# Nanobody mutations against a thioesterase-like protein

The target is Fluoroacetyl-CoA-specific thioesterase-like domain-containing protein, from Eubacteriales.

Target sequence: MLETGIRGEAKEVVSESNSAQAMKSGELKVYATPSMIALMEQAAYKSVAAELEEGKGTVGTLMNVSHISATPLGMEVTAKSELVEIDRKRLVFKVEAFDERGRIGEGTHERFMIDNEKFQEKANNK

Starting nanobody, numbered sequentially along its chain: EVQLVESGGGTVQPGGSLRLSCEVSGTDFSKASVGWDRQAPGKQRELVATIGSFGFTVYADSVKGRFAISRDKDKNTVYLEMNNLKPEDTAVYYCDVLYVPRGSFEAERSWGQGTQVTVSS

Predicted complex (target, then binder):
């Protein structure tokens, strides 16, 4: 059953491939802000997937976060999410990310429930 | 000025319990991330547990299931409940706070003076 309080988690290790330099979001070999955002999305969307009917999913609609501490190559990053609001098909999550030394980012993320096939078809016929 | 005052350390036998407390002042506690580090003799300081502003917690693998971090926003206090203590948990435990100073983009970390926890028979 889809309800507020559902929590999610996703992890990855910082490497050259998810660094700011590799993502072209900066020049340094540190964990990229867009990589943190992607990990936060992963935690959130997977956390509710089992509660949706077959063929239903979610798409991201808003990400409002800060990235306040740099993480070097080789460290593990953990993103955590909690579903805090359900408004019809609109879902609101709190998200935080941590590295091995503490919090590196936090904010809110919104997703919208959709029919996977219909949404994909509409996008393909744009 | 950010200040942190730890208490609750002491000596216990293996299997015992302690509760550490840390009162934080000089920053907006509700927006900060707070936690505990420890340093054993001859070892580097390591993160034990942290709790973010939204209440998410992260623990070192060595303490999962035995330690619990919590906080009381009304008292600006973070707690560490330590259960089933082992000799290898012997260390100085430091409260820490991670906050973003006004007018800054990057988080800064402050530590308390530390409190000794000794686990021995």
């Amino acid at each position: 059953m889809l309800e507020t309080g559902i929590r999610g988690e996703a992890k990855e290790v910082v490497s050259e491939s998810n660094s700011a330099q590799a993502m072209k979001s900066g020049e340094l070999k540190v964990y990229a802000t867009p990589s943190m955002i992607a990990l936060m999305e992963q935690a959130a969307y997977k956390s509710v997937a089992a509660e949706l009917e077959e063929g239903k999913g979610t798409v991201g609609t808003l990400m409002n976060v800060s990235h306040i501490s740099a993480t070097p190559l080789g460290m593990e990053v953990t993103a955590k999410s909690e579903l805090v609001e359900i408004d019809r098909k609109r879902l609101v999550f709190k998200v935080e990310a941590f590295d091995e030394r503490g919090r590196i980012g936090e904010g809110t993320h919104e997703r919208f429930m959709i029919d996977n096939e219909k949404f994909q078809e509409k996008a393909n016929n744009k | 000025e950010v200040q942190l005052v730890e208490s609750g350390g002491g000596t216990v036998q293996p299997g015992g319990s302690l509760r550490l407390s840390c009162e934080v002042s000089g920053t907006d506690f509700s927006k900060a991330s707070v936690g505990w580090d420890r340093q054993a003799p001859g070892k580097q300081r390591e993160l034990v547990a942290t709790i973010g502003s939204f209440g998410f917690t992260v623990y070192a693998d060595s303490v999962k299931g035995r330690f619990a971090i919590s906080r009381d926003k009304d008292k600006n206090t973070v707690y560490l409940e330590m259960n089933n203590l082992k000799p290898e948990d012997t260390a100085v435990y430091y409260c820490d706070v991670l906050y973003v100073p006004r007018g800054s983009f990057e988080a800064e970390r402050s530590w308390g003076q530390g409190t000794q926890v000794t686990v021995s028979s």

All structures and outcomes here are computed, and none has been confirmed by experiment.

## Design 1

Q: What do Ser33Asn and Gly52Lys do to the starting nanobody?

A: Predicted affinity falls sharply. Binder Ser33 originally rests against target Arg103, and binder Gly52 grazes target Glu96 and Phe98. Larger side chains may not fit here, though the variant has no reliable pose to show it.

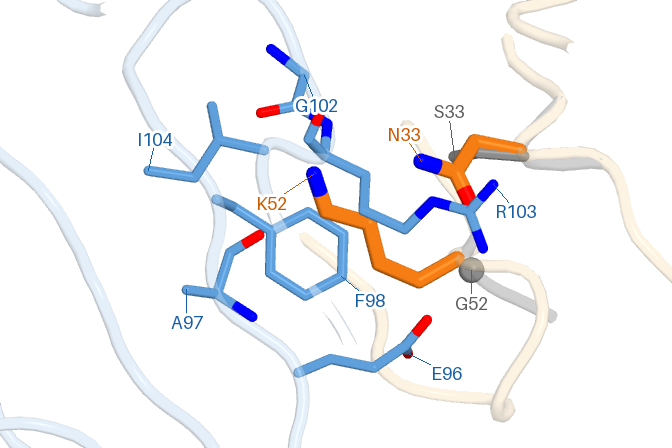
Ser33Asn and Gly52Lys overlaid on the earlier pose, with old side chains gray, new ones orange, and target residues including Glu96, Phe98 and Arg103 blue. These views use one predicted model apiece and draw its polar contacts as dashes; the text counts only contacts that most of the models share.

## Design 2

Q: What if Phe54Tyr and Phe105Tyr each add a hydroxyl?

A: The pair is expected to hurt. Binder Phe54 lies against target Lys94, Glu96, Glu106 and Gly107, whereas binder Phe105 only brushes target Ile68. A hydroxyl may suit the more packed site poorly, but the new contacts are uncertain.

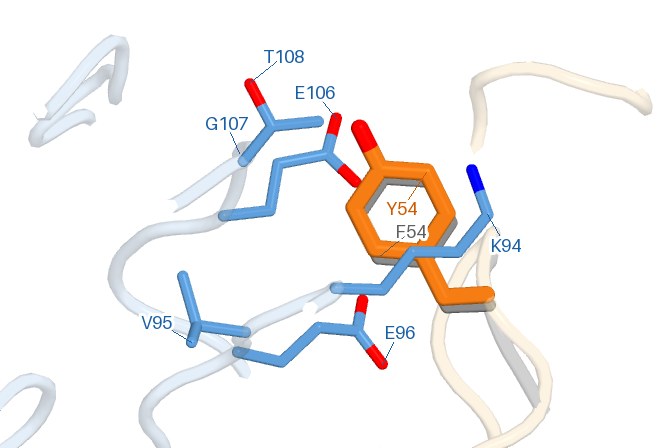
Phe54Tyr beside target Lys94, Glu96, Glu106 and Gly107.

## Design 3

Q: How do Lys31Trp and Ala107Val fare?

A: Computed binding goes down steeply. Binder Lys31 and Ala107 make backbone hydrogen bonds to target Arg103 and Ile68, respectively. Extra bulk could displace those backbones, although the variant cannot be placed confidently.

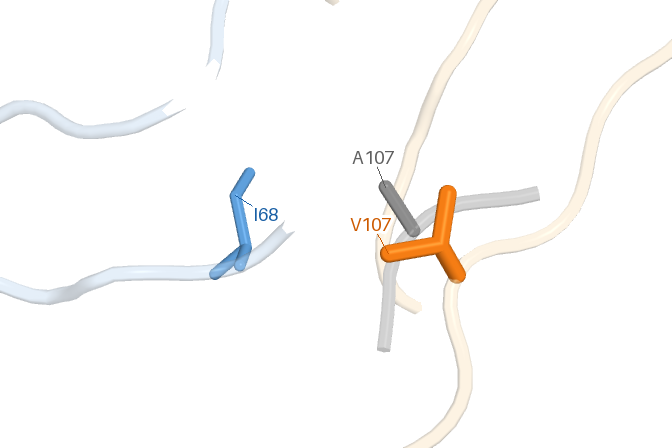
Ala107Val near target Ile68, overlaid on the earlier pose.

## Design 4

Q: What happens when Phe54Tyr comes with Glu106Phe?

A: Predicted affinity is much lower, with no dependable pose. Binder Glu106 had only grazed target Ile68. The loss exceeds that of design 2, which shares Tyr54, hinting that a ring at binder position 106 adds a cost.

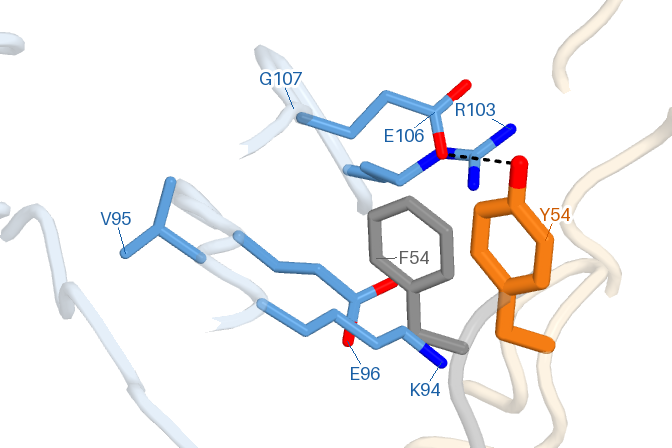
Phe54Tyr among target Lys94, Glu96, Arg103 and Glu106.

## Design 5

Q: What follows from Ala32Gly and Phe54Met?

A: Together they are predicted to be very damaging, leaving the pose uncertain. Methionine replaces a flat ring lying on the target's strands, while glycine may loosen the binder's CDR1 loop near target Arg103.

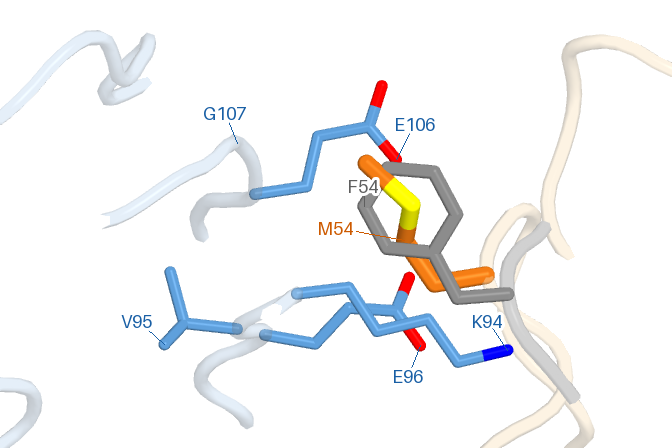
Phe54Met with target Lys94, Glu96 and Glu106.

## Design 6

Q: How does the binder respond to Phe56Tyr, Val100Leu and Arg109Leu?

A: Its predicted affinity falls a long way. Binder Phe56 sits among target Arg7, Lys80, Ser81, Glu82, Glu96 and Phe98, and binder Val100 meets target Ile68. Leucine cannot reproduce binder Arg109's hydrogen bond to the target Arg101 backbone. The new pose is unresolved, and any of the mutations could be responsible.

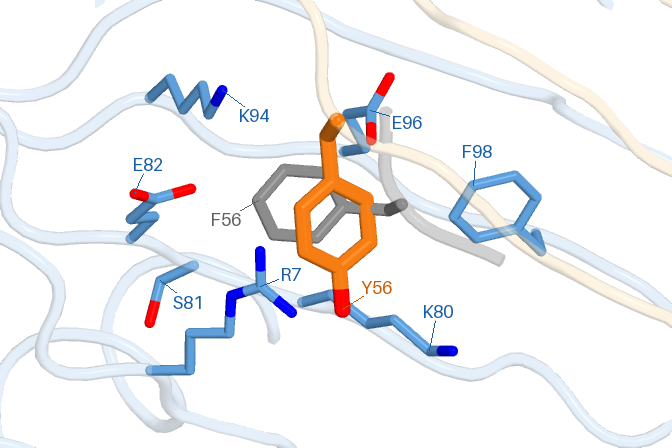
Phe56Tyr amid target Arg7, Lys80, Glu82 and Phe98.

## Design 7

Q: What about Ser33Leu, Phe56Leu and Leu98Phe?

A: This set is expected to hurt badly, and no clear pose emerges. Binder Ser33 and Leu98 both touch target Arg103, so enlarging them may crowd it. Binder position 56 also loses its broadly packed ring.

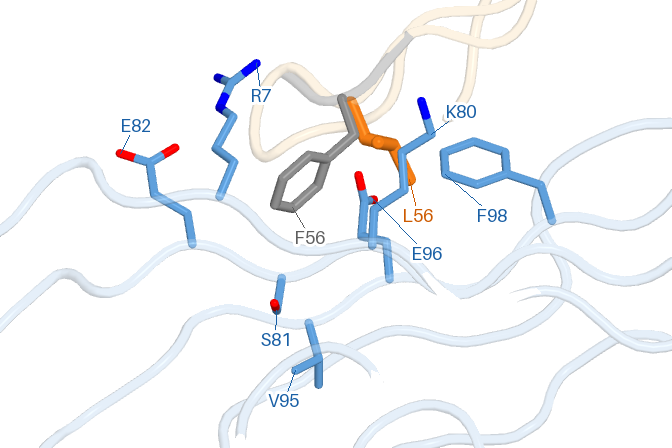
Phe56Leu on the earlier pose, near target Lys80, Glu82 and Phe98.

## Design 8

Q: What is the effect of Ser53Asp with Phe105Tyr?

A: Computed binding goes far down. Binder Ser53 hydrogen-bonds to target Glu96, Arg103 and Glu106. The two glutamates plausibly repel aspartate, but the pose is uncertain and the tyrosine may contribute.

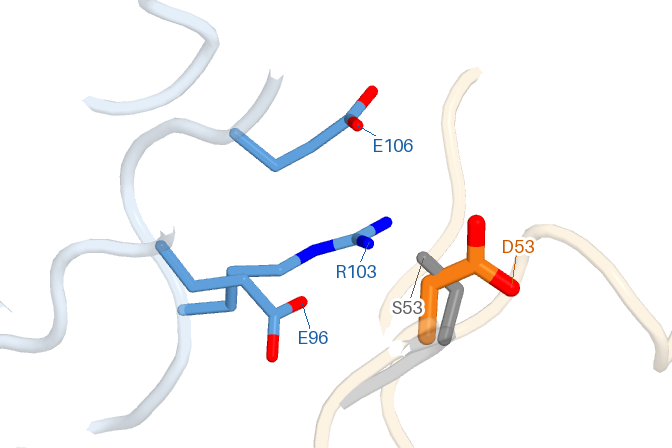
Ser53Asp beside target Glu96, Arg103 and Glu106.

## Design 9

Q: Where do Gly52Trp, Phe56Ser and Phe105Ile take the design?

A: Predicted affinity is far lower, without a trustworthy pose. Tryptophan adds bulk near target Glu96 and Phe98, while serine removes the ring covering them. Either probably matters more than altering the faint contact with target Ile68.

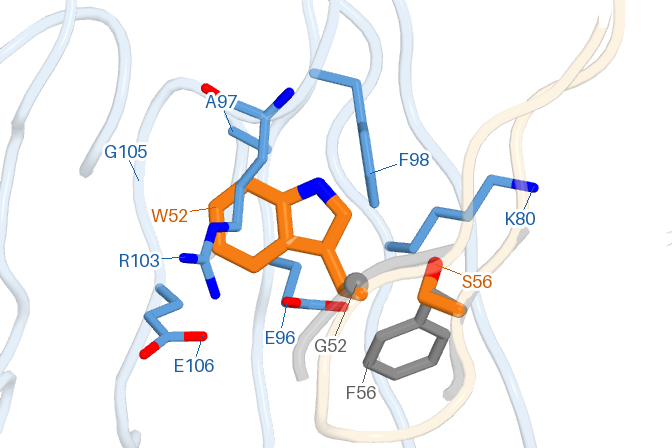
Phe56Ser and Gly52Trp on the earlier pose, with target Lys80, Glu96 and Phe98.

## Design 10

Q: What do Ser53Gln and Glu106Leu change?

A: Predicted affinity rises, and this design replaces the start as the current lead. Binder Leu106 packs against target Ile68, a hydrophobic partner that glutamate hardly touched. Binder Gln53 keeps hydrogen bonds to target Glu96 and Arg103 but loses the one to target Glu106, and binder Phe54 gains a backbone bond to target Glu96.

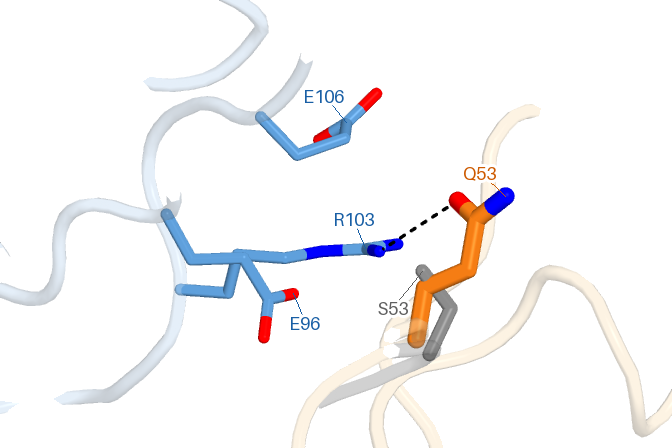
Ser53Gln with target Glu96, Arg103 and Glu106.

## Design 11

Q: How do Gln53Ser and Ser104Gly affect the current lead?

A: They are predicted to be tolerated, with about equal binding, and are not kept. Binder Ser53 regains its bond to target Glu106, binder Phe54 loses its backbone bond, and binder position 104 still makes no lasting contact. This suggests that Glu106Leu supplied the previous gain.

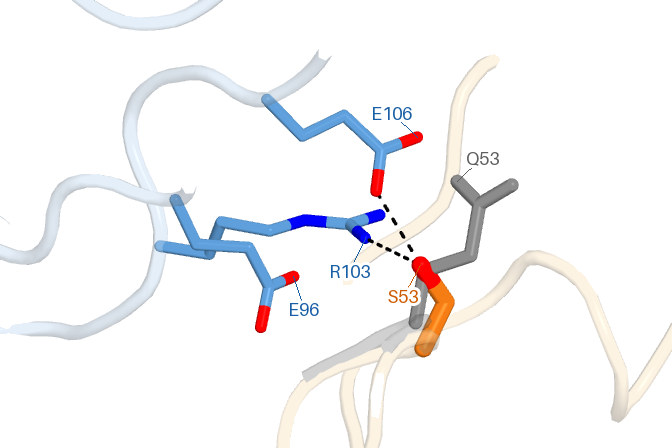
Gln53Ser near target Glu96, Arg103 and Glu106.

## Design 12

Q: What comes of Ser33Asn, Phe54Ile and Ala107Gly?

A: The trio is predicted to be highly damaging. It enlarges a neighbor of target Arg103, removes the ring on target Lys94 and deletes a methyl touching target Ile68. With no settled pose, the cause remains open.

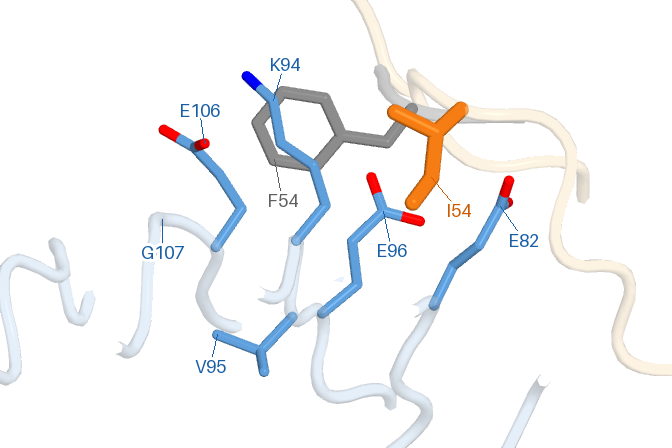
Phe54Ile beside target Lys94, Glu96 and Glu106.

## Design 13

Q: How do Lys31Glu, Gly52Lys and Leu106Phe perform together?

A: Computed binding goes down heavily, and the pose is unclear. The mutations reverse a charge near target Arg103, add a long side chain near target Phe98 and replace the leucine on target Ile68. Crowding is possible, as in designs 1 and 4.

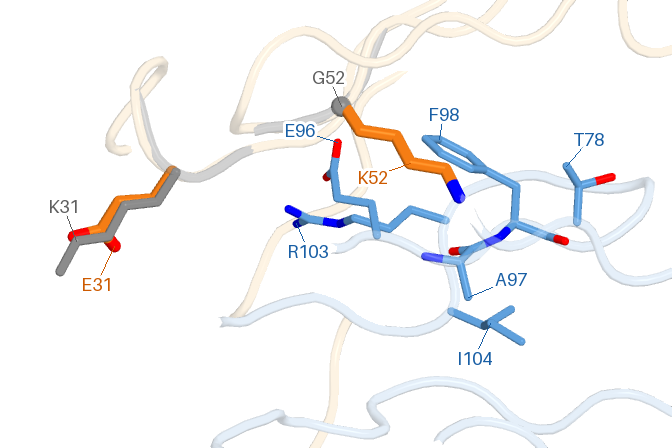
Lys31Glu and Gly52Lys on the earlier pose, near target Glu96, Phe98 and Arg103.

## Design 14

Q: What results from Val34Leu, Gln53Ser and Leu98Asn?

A: Predicted affinity is higher, and all three enter the current lead. Where binder Leu98 simply leaned on target Arg103, Asn98 hydrogen-bonds to both its backbone and side chain. That polar match is the likeliest cause, though it is not isolated. Binder Leu34 makes no steady contact, binder position 53 trades target Arg103 for target Glu106, and binder Phe54 loses its backbone bond.

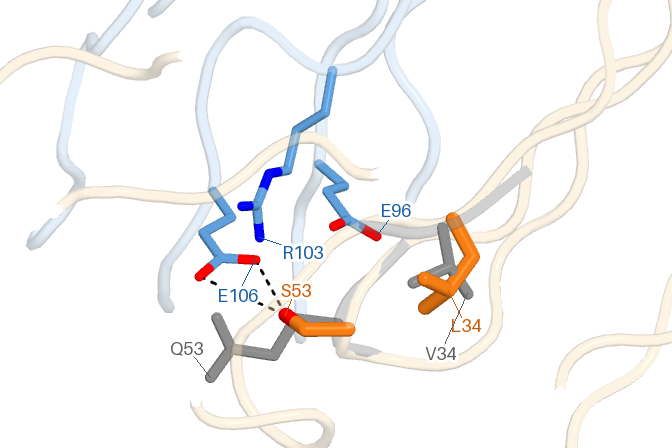
Gln53Ser and Val34Leu, shown with target Glu96, Arg103 and Glu106.

## Design 15

Q: What happens with Asn98Phe and Phe105Asn?

A: Predicted affinity falls greatly. Binder Phe98 touches target Ser69 and Arg103 but loses the asparagine's hydrogen bonds. Binder position 105 skims target Ile68 as before, so the lost bonds are the more probable explanation.

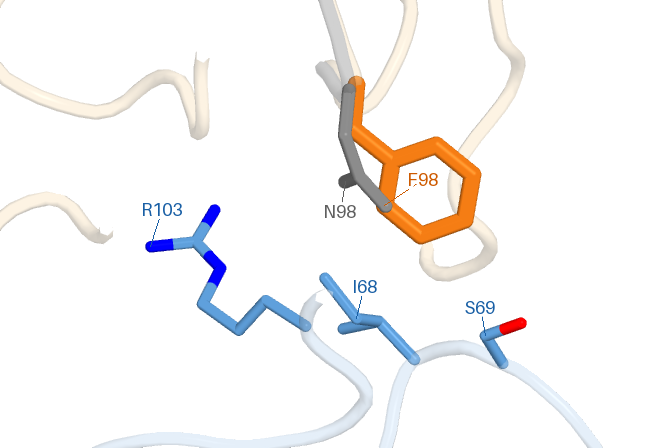
Asn98Phe beside target Ile68, Ser69 and Arg103.

## Design 16

Q: What if the current lead takes Gly52Pro, Phe105Leu and Leu106Gln?

A: They are expected to hurt severely, and no reliable pose results. Proline may distort the binder's CDR2 loop, while glutamine puts a polar group where leucine met target Ile68.

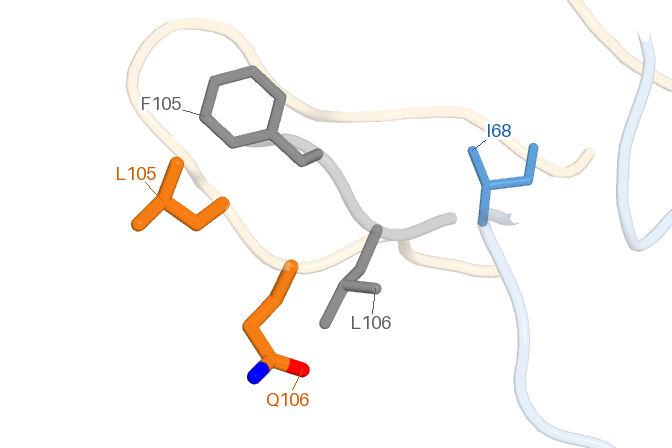
Phe105Leu and Leu106Gln on the earlier pose, beside target Ile68.

## Design 17

Q: How do Ser33Ala and Phe105Arg turn out?

A: They are predicted to be advantageous, and both join the current lead. Binder Ala33 rests on target Arg103 as serine did, and binder Arg105 still only brushes target Ile68. These contacts do not explain the gain.

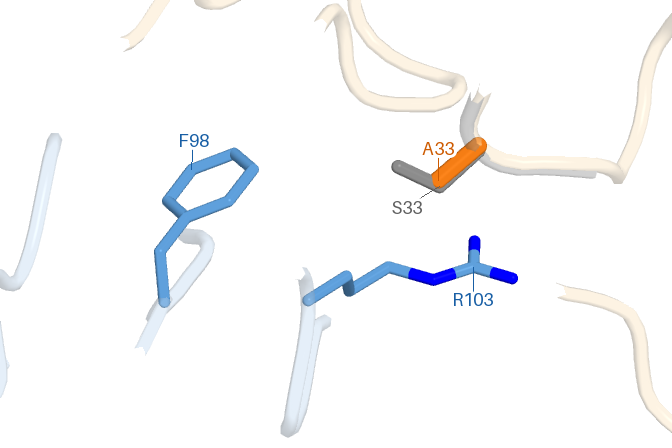
Ser33Ala with target Phe98 and Arg103.

## Design 18

Q: What do the charges of Phe56Asp and Asn98Lys do?

A: Computed binding goes down drastically, so the current lead stands. Aspartate replaces a packed ring with negative charge near target Glu82 and Glu96, and lysine brings positive charge toward target Arg103. Repulsion is plausible at both sites, but the pose is uncertain.

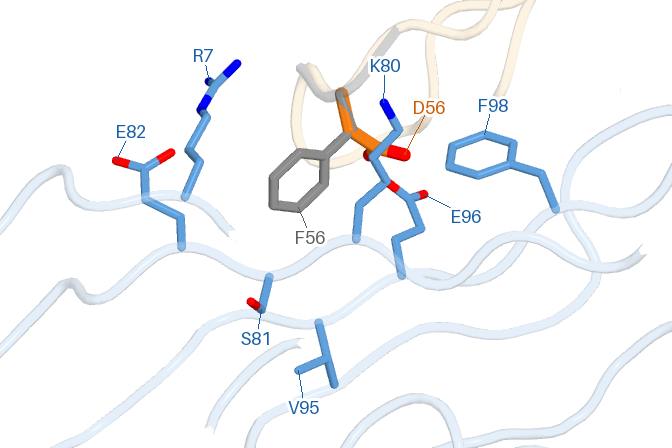
Phe56Asp on the earlier pose, among target Lys80, Glu82, Glu96 and Phe98.

## What the target wants

Design 17 is the best overall, with a confidently modelled interface and far higher predicted affinity than the start. It carries Ser33Ala, Val34Leu, Leu98Asn, Phe105Arg and Glu106Leu.

Final sequence: EVQLVESGGGTVQPGGSLRLSCEVSGTDFSKAALGWDRQAPGKQRELVATIGSFGFTVYADSVKGRFAISRDKDKNTVYLEMNNLKPEDTAVYYCDVNYVPRGSRLAERSWGQGTQVTVSS

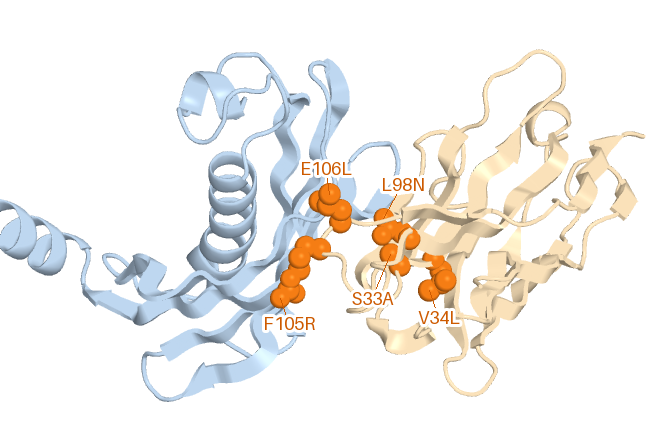
The final complex, with the target pale blue, the binder pale orange and side chains that differ from the start as orange spheres.

In CDR2, the predictions favor phenylalanines at binder positions 54 and 56, spread over the target's strands, with glycine at 52. Binder position 53 suits a neutral hydrogen-bonding residue, either serine or glutamine.

Around target Arg103, they favor asparagine at binder position 98 and a small side chain at binder position 33. Target Ile68 suits aliphatic partners: binder Val100, Leu106 and Ala107, the last also pairing with its backbone. In the final model, target Arg101 forms a salt bridge with binder Asp37 and takes a backbone hydrogen bond from binder Arg109.

The predictions argue against replacing either CDR2 phenylalanine, adding bulk at binder positions 33 or 52, putting rings at 98 or 106, and placing acids at 53 or 56 near the target's glutamates. Every design combines mutations, so these single-position preferences remain inferences.